# Nanobody variants against a PpiC domain-containing protein

A histidine, set on a strand among phenylalanines and beside a glutamate, is the most distinctive residue of this site on a PpiC domain-containing protein from an Acidimicrobiaceae bacterium.

Target sequence: MVRSSSVRSILDRSGDDVTDSDLDRYFSTLPPENPINELSEQMRELIGMTSVDVITSALAQAELPDAEELREMYLSAPVSTGLLCLRHILVETEREANDIIGEFRNGADFAELAAERSLEGSASITGGALTGTESECLPTAQYISGFDADFVAAAFSAPATTWSQPVETQFGWHVILNRPWSEVGSDVIASYASPDGPLFYVDAVLNSADVTVNSRYGRWDPPSGRIVPLG

Starting nanobody: EVQLLESGGGLVQPGGSLRLSCAASGFTFSNHVMSWVRQAPGKGPEWVSAISPDGSLKDYADSVKGRFTISRDNSKNTLYLQMNSLRAEDTAVYYCAKNFSRAFINPNYRGQGTLVTVSS

Computed backbone of the complex, before any changes:
Amino acid sequence: MVRSSSVRSILDRSGDDVTDSDLDRYFSTLPPENPINELSEQMRELIGMTSVDVITSALAQAELPDAEELREMYLSAPVSTGLLCLRHILVETEREANDIIGEFRNGADFAELAAERSLEGSASITGGALTGTESECLPTAQYISGFDADFVAAAFSAPATTWSQPVETQFGWHVILNRPWSEVGSDVIASYASPDGPLFYVDAVLNSADVTVNSRYGRWDPPSGRIVPLG
Amino acid sequence: EVQLLESGGGLVQPGGSLRLSCAASGFTFSNHVMSWVRQAPGKGPEWVSAISPDGSLKDYADSVKGRFTISRDNSKNTLYLQMNSLRAEDTAVYYCAKNFSRAFINPNYRGQGTLVTVSS
Repeated sequence: MVRSSSVRSILDRSGDDVTDSDLDRYFSTLPPENPINELSEQMRELIGMTSVDVITSALAQAELPDAEELREMYLSAPVSTGLLCLRHILVETEREANDIIGEFRNGADFAELAAERSLEGSASITGGALTGTESECLPTAQYISGFDADFVAAAFSAPATTWSQPVETQFGWHVILNRPWSEVGSDVIASYASPDGPLFYVDAVLNSADVTVNSRYGRWDPPSGRIVPLG
Repeated sequence: EVQLLESGGGLVQPGGSLRLSCAASGFTFSNHVMSWVRQAPGKGPEWVSAISPDGSLKDYADSVKGRFTISRDNSKNTLYLQMNSLRAEDTAVYYCAKNFSRAFINPNYRGQGTLVTVSS
């Protein structure tokens, strides 16, 4: 309920709604034996509201956020734009990651430390930046599909003004930064002006739907865009 | 769609030279850091070299520094690796890569590779 109202709130601010017709179209595509048909009407509505297909249909007629709206979305949480504009530093141990965080607290520049300390070979040139094909940013869907789940979770939760806690992957320990709006805002705006803007906005809506699900029903799983069982 | 096509590999004797090329399309080549990455048999990928968009900054792995030279021609959308004084341990499949990161593996950001074999 709370998270389906989040999706409706975003669409209402843009002047667009998920309609009963959108929900009917989505449910008509499912096999009759789909377990969703055994759930309560409220739970079916919640799942339908957060479905990529329903969101995509509703947003087909939506106006995309303008530059100031994108700035506000980014400053609230960068993932709410559907894009991540990251730097990271990869080191061998958790202790090294914590030492780097200590240096950031003392005012060190992230890109310079990435260039000096990261195990990523090109960091001396990129300052640890992870960039897209034509942008300083990558779609959140590309991170979800291509990165370690713990890396993605840390990136999704880091605010625009600070770095992540150390996160371990098979490659070592990462410290992750969402780049400030001053560095990447023009790329976020340009991405939304591109033909792919509606796709980023679908992801923005899905990422902003921090679906709080009663433990009885499961937990929200951002990578799949679904509520999944707890354990 | 991003396409990267490596060429120029082959069999060479120790001490020899090869020049690798990578033809790029599907993106604005001149806006991106480009890298060479290699993968020896039974080993993980190893970063070899990177070059800034305008070519003014270059960096190399210690194992190849002084022997390999990265360059680019933005008018031809082509990345190069000049490999001199080749050694047996340089034997690998060489890939050109856009935005290489160990934390992020995307098949669309590297080509199919070109095999370099250094053997007597």

All structures and effects on binding came from computation, not experiment. Each step made one mutation in the template, the best design up to that point. Numbering runs sequentially along each chain and follows no antibody scheme.

## 1. S35A

S35A, in CDR1, was predicted to be harmful. The binder's Ser35 had only grazed the target's Ser122, and the alanine variant could not be placed reliably. Removing the hydroxyl may have cost a polar partner for Ser122, though so faint a contact explained little.

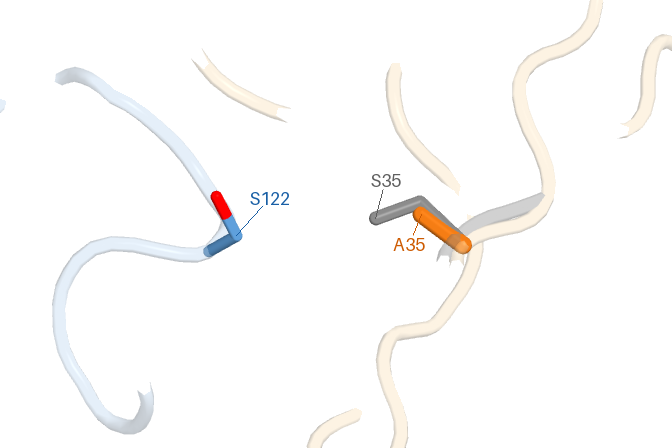
S35A overlaid on the template's pose, with the old side chain gray, the new one orange and the target's Ser122 blue. These views use one predicted model apiece and draw its polar contacts as dashes; the text counts only contacts that most of the models share.

## 2. A103D

With A103D in CDR3, the nanobody was predicted to bind more weakly. Its Ala103 had rested against the target's Phe147 and Phe151, and no dependable binding mode emerged with aspartate. The short side chain probably held its charge near those rings without reaching a polar partner.

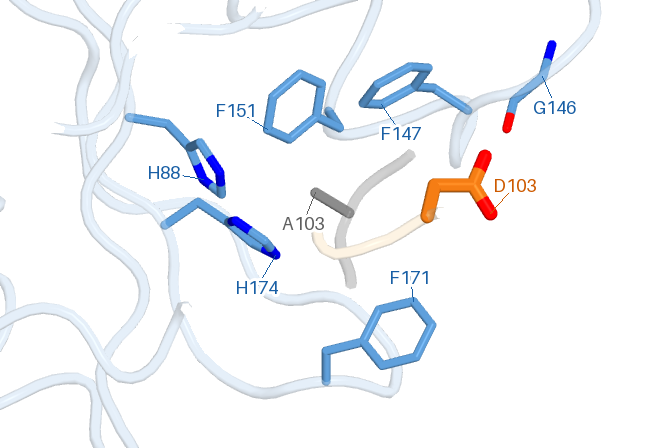
A103D overlaid on the template's pose, near the target's His88, Phe147, Phe151 and Phe171.

## 3. A50W

The CDR2 mutation A50W was predicted to be very harmful. The binder's Ala50 had fitted against Ser122 on a target helix, whereas the tryptophan variant found no convincing position. A spot that suited a methyl group probably had no room for an indole ring.

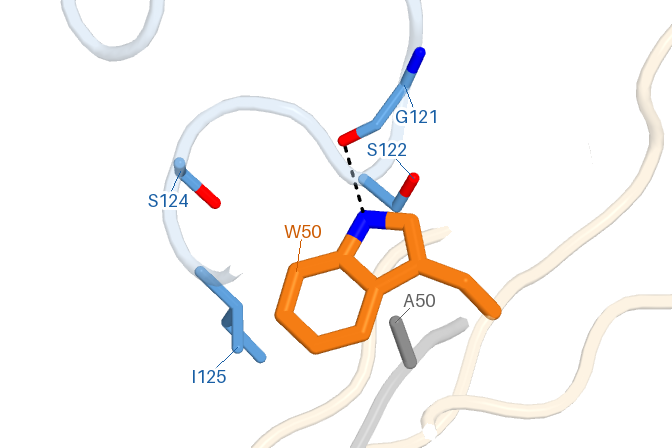
A50W with the target's Gly121, Ser122, Ser124 and Ile125.

## 4. A103S

A103S gave a variant predicted to bind far more weakly. Its placement was too uncertain to show what became of alanine's contacts with the target's Phe147 and Phe151. Serine added little bulk, so an unpaired hydroxyl among aromatic rings was a likelier cause than crowding.

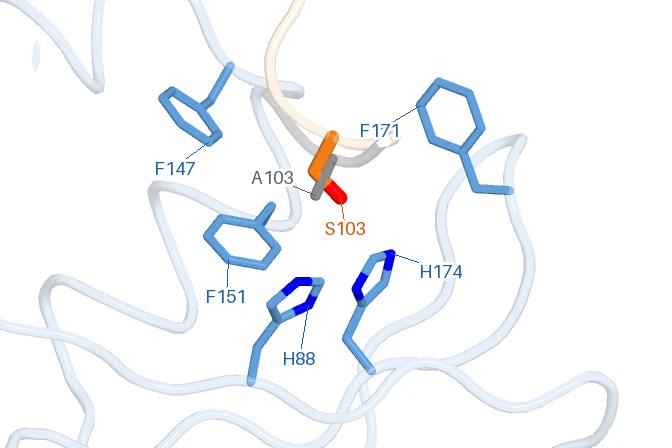
A103S among the target's His88, Phe147, Phe151, Phe171 and His174.

## 5. S101Y

S101Y, also in CDR3, was predicted to weaken binding. The binder's Ser101 had hydrogen-bonded to the target's His88 and Glu120, and the variant gave no trustworthy complex. Tyrosine kept a hydroxyl, but its ring presumably carried that group too far out to make the same bonds.

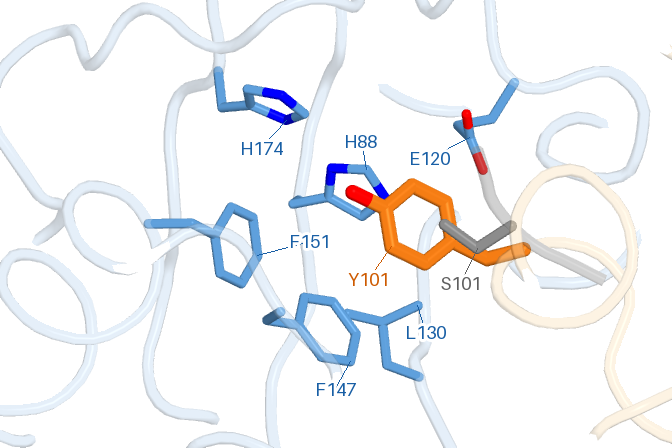
S101Y overlaid on the template's pose, near the target's His88, Glu120, Leu130 and Phe147.

## 6. H32N

H32N, in CDR1, was predicted to be helpful and became part of the template. The binder's His32 had leaned on the target's Thr133 and hydrogen-bonded to its backbone. Asn32 kept the bond without the packing. The smaller amide may have met this loop more comfortably, although no new contact accounted for the gain.

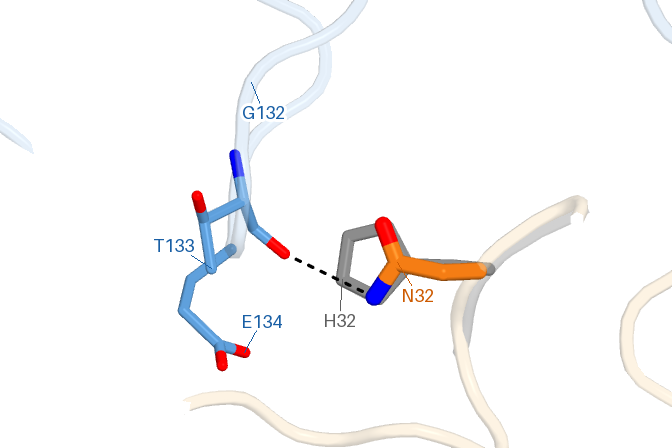
H32N beside the target's Gly132, Thr133 and Glu134.

## 7. R102L

The R102L variant was predicted to bind much more weakly than the new template. Arg102 of CDR3 had lain against the target's Leu90, Glu120 and Phe171, holding Glu120 through both a salt bridge and a hydrogen bond from its own backbone. The leucine variant had no reliable placement. Leucine offered a nonpolar surface, but it lacked the reach and positive charge that this position seemed to need.

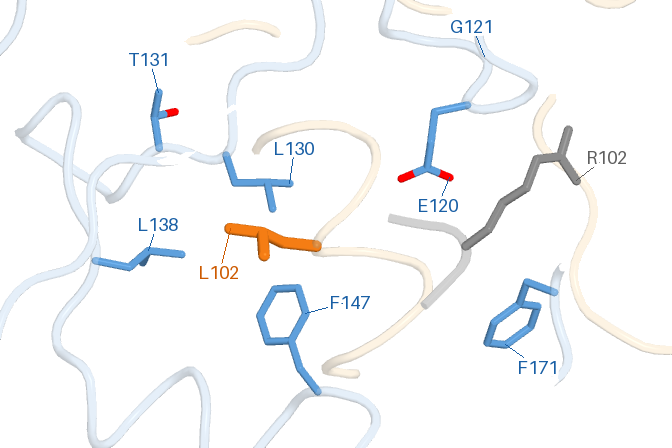
R102L overlaid on the template's pose, with target residues including Glu120, Phe147 and Phe171.

## 8. A103S

A103S, now made alongside Asn32, was again predicted to be harmful, though less severely. The binder's Ala103 had packed against the target's Phe147, while Ser103 merely brushed His88, Glu120, Phe171 and His174. The neighbouring Arg102 also lost its contact with the target's Leu90. Serine apparently gave up nonpolar packing while remaining too short to bond with the polar groups nearby.

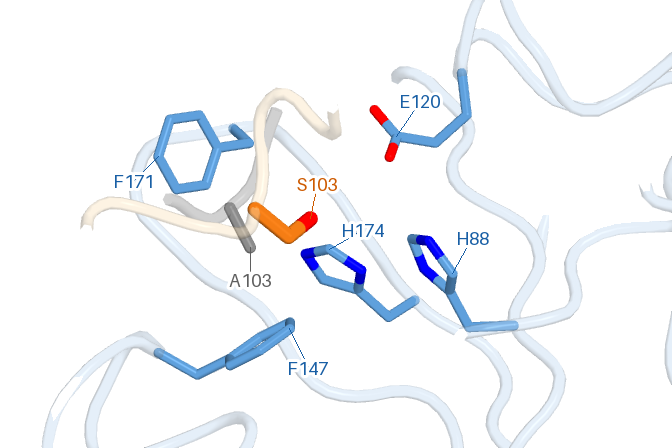
A103S with the target's His88, Glu120, Phe147, Phe171 and His174.

## 9. N99A

N99A, in CDR3, was predicted to be harmless but no better, so the template kept Asn99. That residue had hydrogen-bonded to the backbone of the target's Thr131, and alanine made no lasting contact. New contacts elsewhere may have compensated: the binder's Ser35 and Lys98 bonded to the target's Ser122 and Thr131, respectively, and its Tyr109 settled against Thr133.

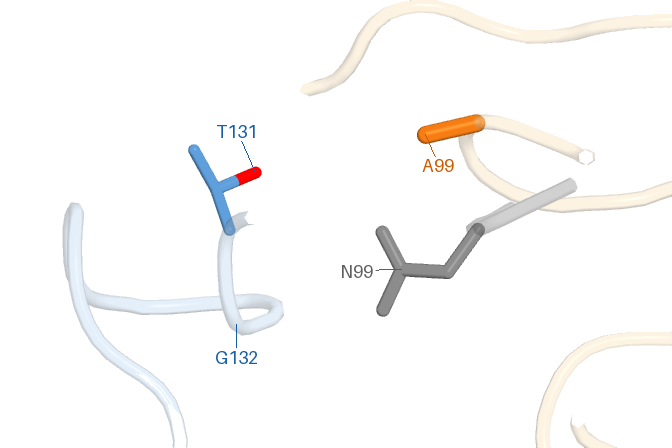
N99A beside the target's Thr131 and Gly132.

## 10. T28Y

Weaker binding was predicted for T28Y in CDR1. The binder's Thr28 had held the target's Glu134 through both backbone and side-chain hydrogen bonds. Tyr28 kept the backbone bond but replaced the other with packing, probably a poor exchange beside a carboxylate.

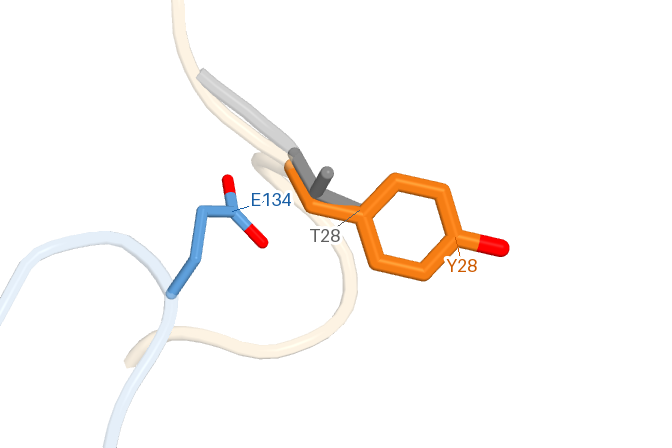
T28Y next to the target's Glu134.

## 11. S52E

S52E, in CDR2, was predicted to be strongly harmful. The binder's Ser52 had scarcely reached the target's Ile125. Glu52 pressed against it, as did the binder's Leu57 and Asp59. The added contact did not help, perhaps because it stripped water from carboxylates beside a nonpolar side chain.

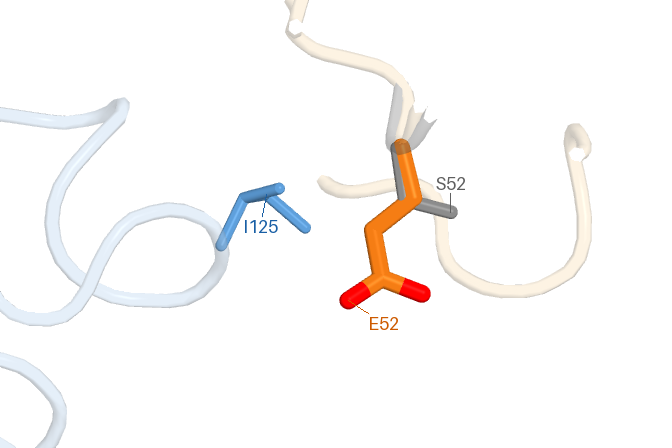
S52E next to the target's Ile125.

## 12. S101D

With S101D, the nanobody was predicted to bind far more weakly. Its Ser101 had hydrogen-bonded to the target's Glu120, and the aspartate variant could not be positioned with confidence. Replacing a hydrogen-bond donor with a negative charge likely turned that attraction into repulsion.

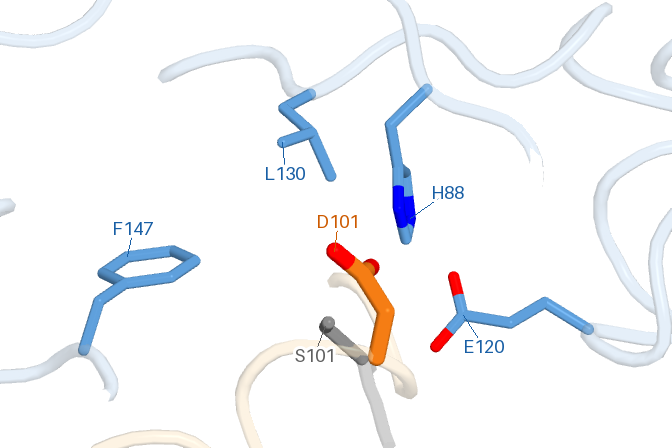
S101D with the target's His88, Glu120, Leu130 and Phe147.

## 13. F104R

The CDR3 variant F104R was predicted to bind more tightly, and the mutation joined H32N in the template. The binder's Phe104 had covered the target's Gly146 and Phe147. Arg104 stayed against Phe147, while the adjacent Ile105 gained contact with the target's Asp148. Arginine can lie along an aromatic ring while keeping its tip solvated, which may have let the loop settle better.

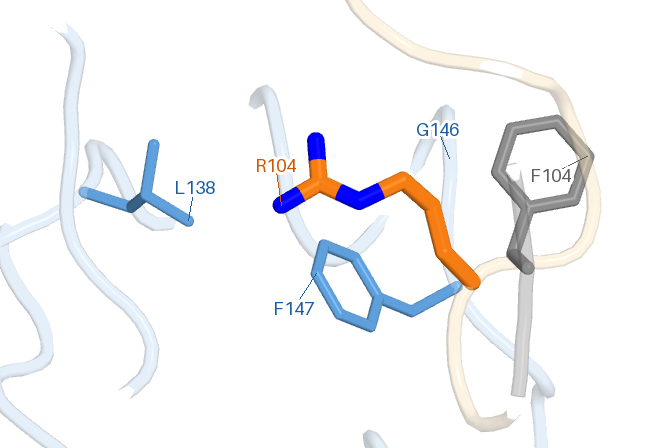
F104R with the target's Leu138, Gly146 and Phe147.

## 14. A103E

A103E was predicted to be helpful and was carried forward. The binder's Ala103 had touched the target's Phe147 and Phe151 and shared a backbone hydrogen bond with Asp148. Glu103 kept all of this, added packing against His88 and Phe171, and hydrogen-bonded to His88. Elsewhere, the binder's Ser35 gained a bond to the target's Ser122.

There were apparent costs: the new carboxylate lay close to the target's Glu120, which lost its bond to the binder's Ser101. Glutamate's length probably let it pair with His88 where aspartate and serine had fallen short. Those were tried on earlier templates, however, so length was not the only difference.

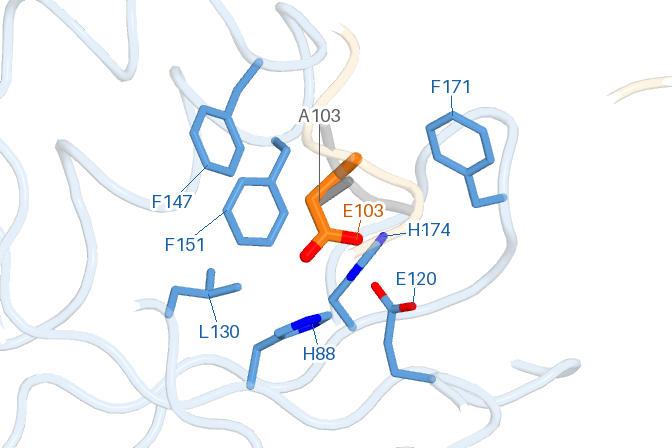
A103E among the target's His88, Glu120, Phe147, Phe151 and Phe171.

## 15. R104T

Much weaker binding was predicted for R104T. In this template, the binder's Arg104 had both touched the target's Phe147 and hydrogen-bonded to the backbone of Thr131. Threonine kept only the Phe147 contact. The binder's Ser35, Lys98 and Glu103 also lost their respective bonds to Ser122, Thr133 and His88, suggesting that arginine's long reach had steadied the wider interface.

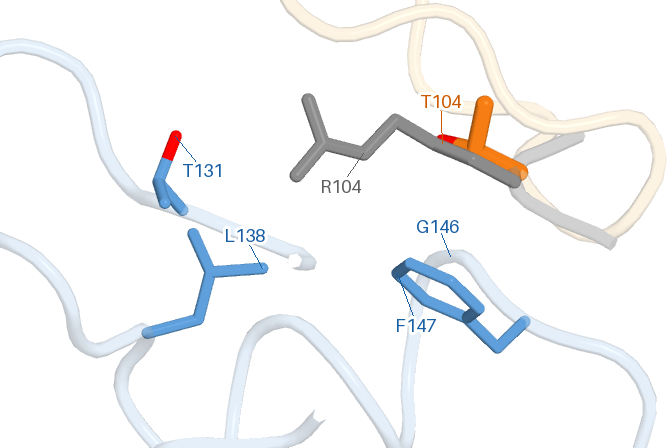
R104T with the target's Thr131, Leu138, Gly146 and Phe147.

## 16. K98R

K98R, in CDR3, was predicted to be roughly neutral and was not retained. The binder's Lys98 had packed against the target's Thr133 and hydrogen-bonded to it. Arginine kept only the packing, and the binder's Tyr109 lost its bond to the target's Gln142. The contacts did not explain why these losses mattered so little.

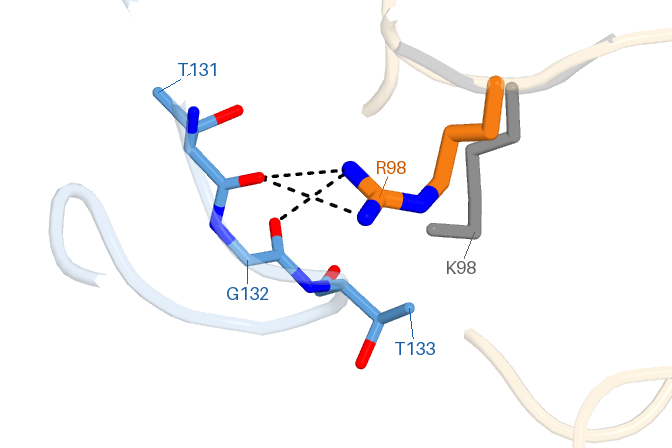
K98R beside the target's Thr131, Gly132 and Thr133.

## 17. I105G

I105G, in CDR3, was predicted to be harmful, and the template kept Ile105. Glycine preserved the backbone hydrogen bond with the target's Gly146 but lost isoleucine's packing against Phe147. The missing nonpolar surface, perhaps together with a more flexible loop, was the likely cause.

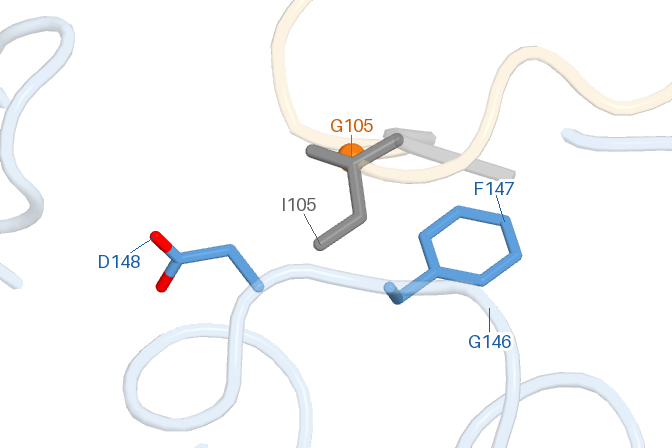
I105G with the target's Gly146, Phe147 and Asp148.

## The best design and what the target wants

The best design carried H32N+A103E+F104R. It was predicted to bind far more tightly than the starting nanobody, with moderate confidence in its modelled interface.

Final sequence: EVQLLESGGGLVQPGGSLRLSCAASGFTFSNNVMSWVRQAPGKGPEWVSAISPDGSLKDYADSVKGRFTISRDNSKNTLYLQMNSLRAEDTAVYYCAKNFSRERINPNYRGQGTLVTVSS

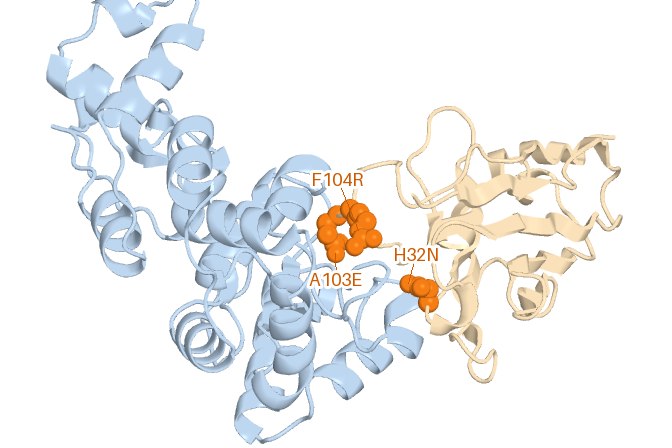
The final complex, with the target pale blue, the binder pale orange and the side chains that differ from the start as orange spheres.

The predictions favored an interface carried by CDR3. On the binder, that meant a long, positive Arg102 beside the target's Glu120, a Glu103 able to reach His88 among the phenylalanines, an Arg104 spanning Phe147 and the Thr131 backbone, and a nonpolar Ile105 against Phe147. In CDR1, they favored compact hydrogen-bonding residues: Thr28 for the target's Glu134, Asn32 for the Thr133 backbone and Ser35 for Ser122. Binder positions 98 and 99 each tolerated the one substitution tried.

The predictions argued against bulky rings at binder positions 28, 50 and 101, acids at 52 and 101, short polar side chains at 103, and shorter replacements at 102, 104 and 105. Added charge was favored where the side chain appeared able to reach a suitable partner.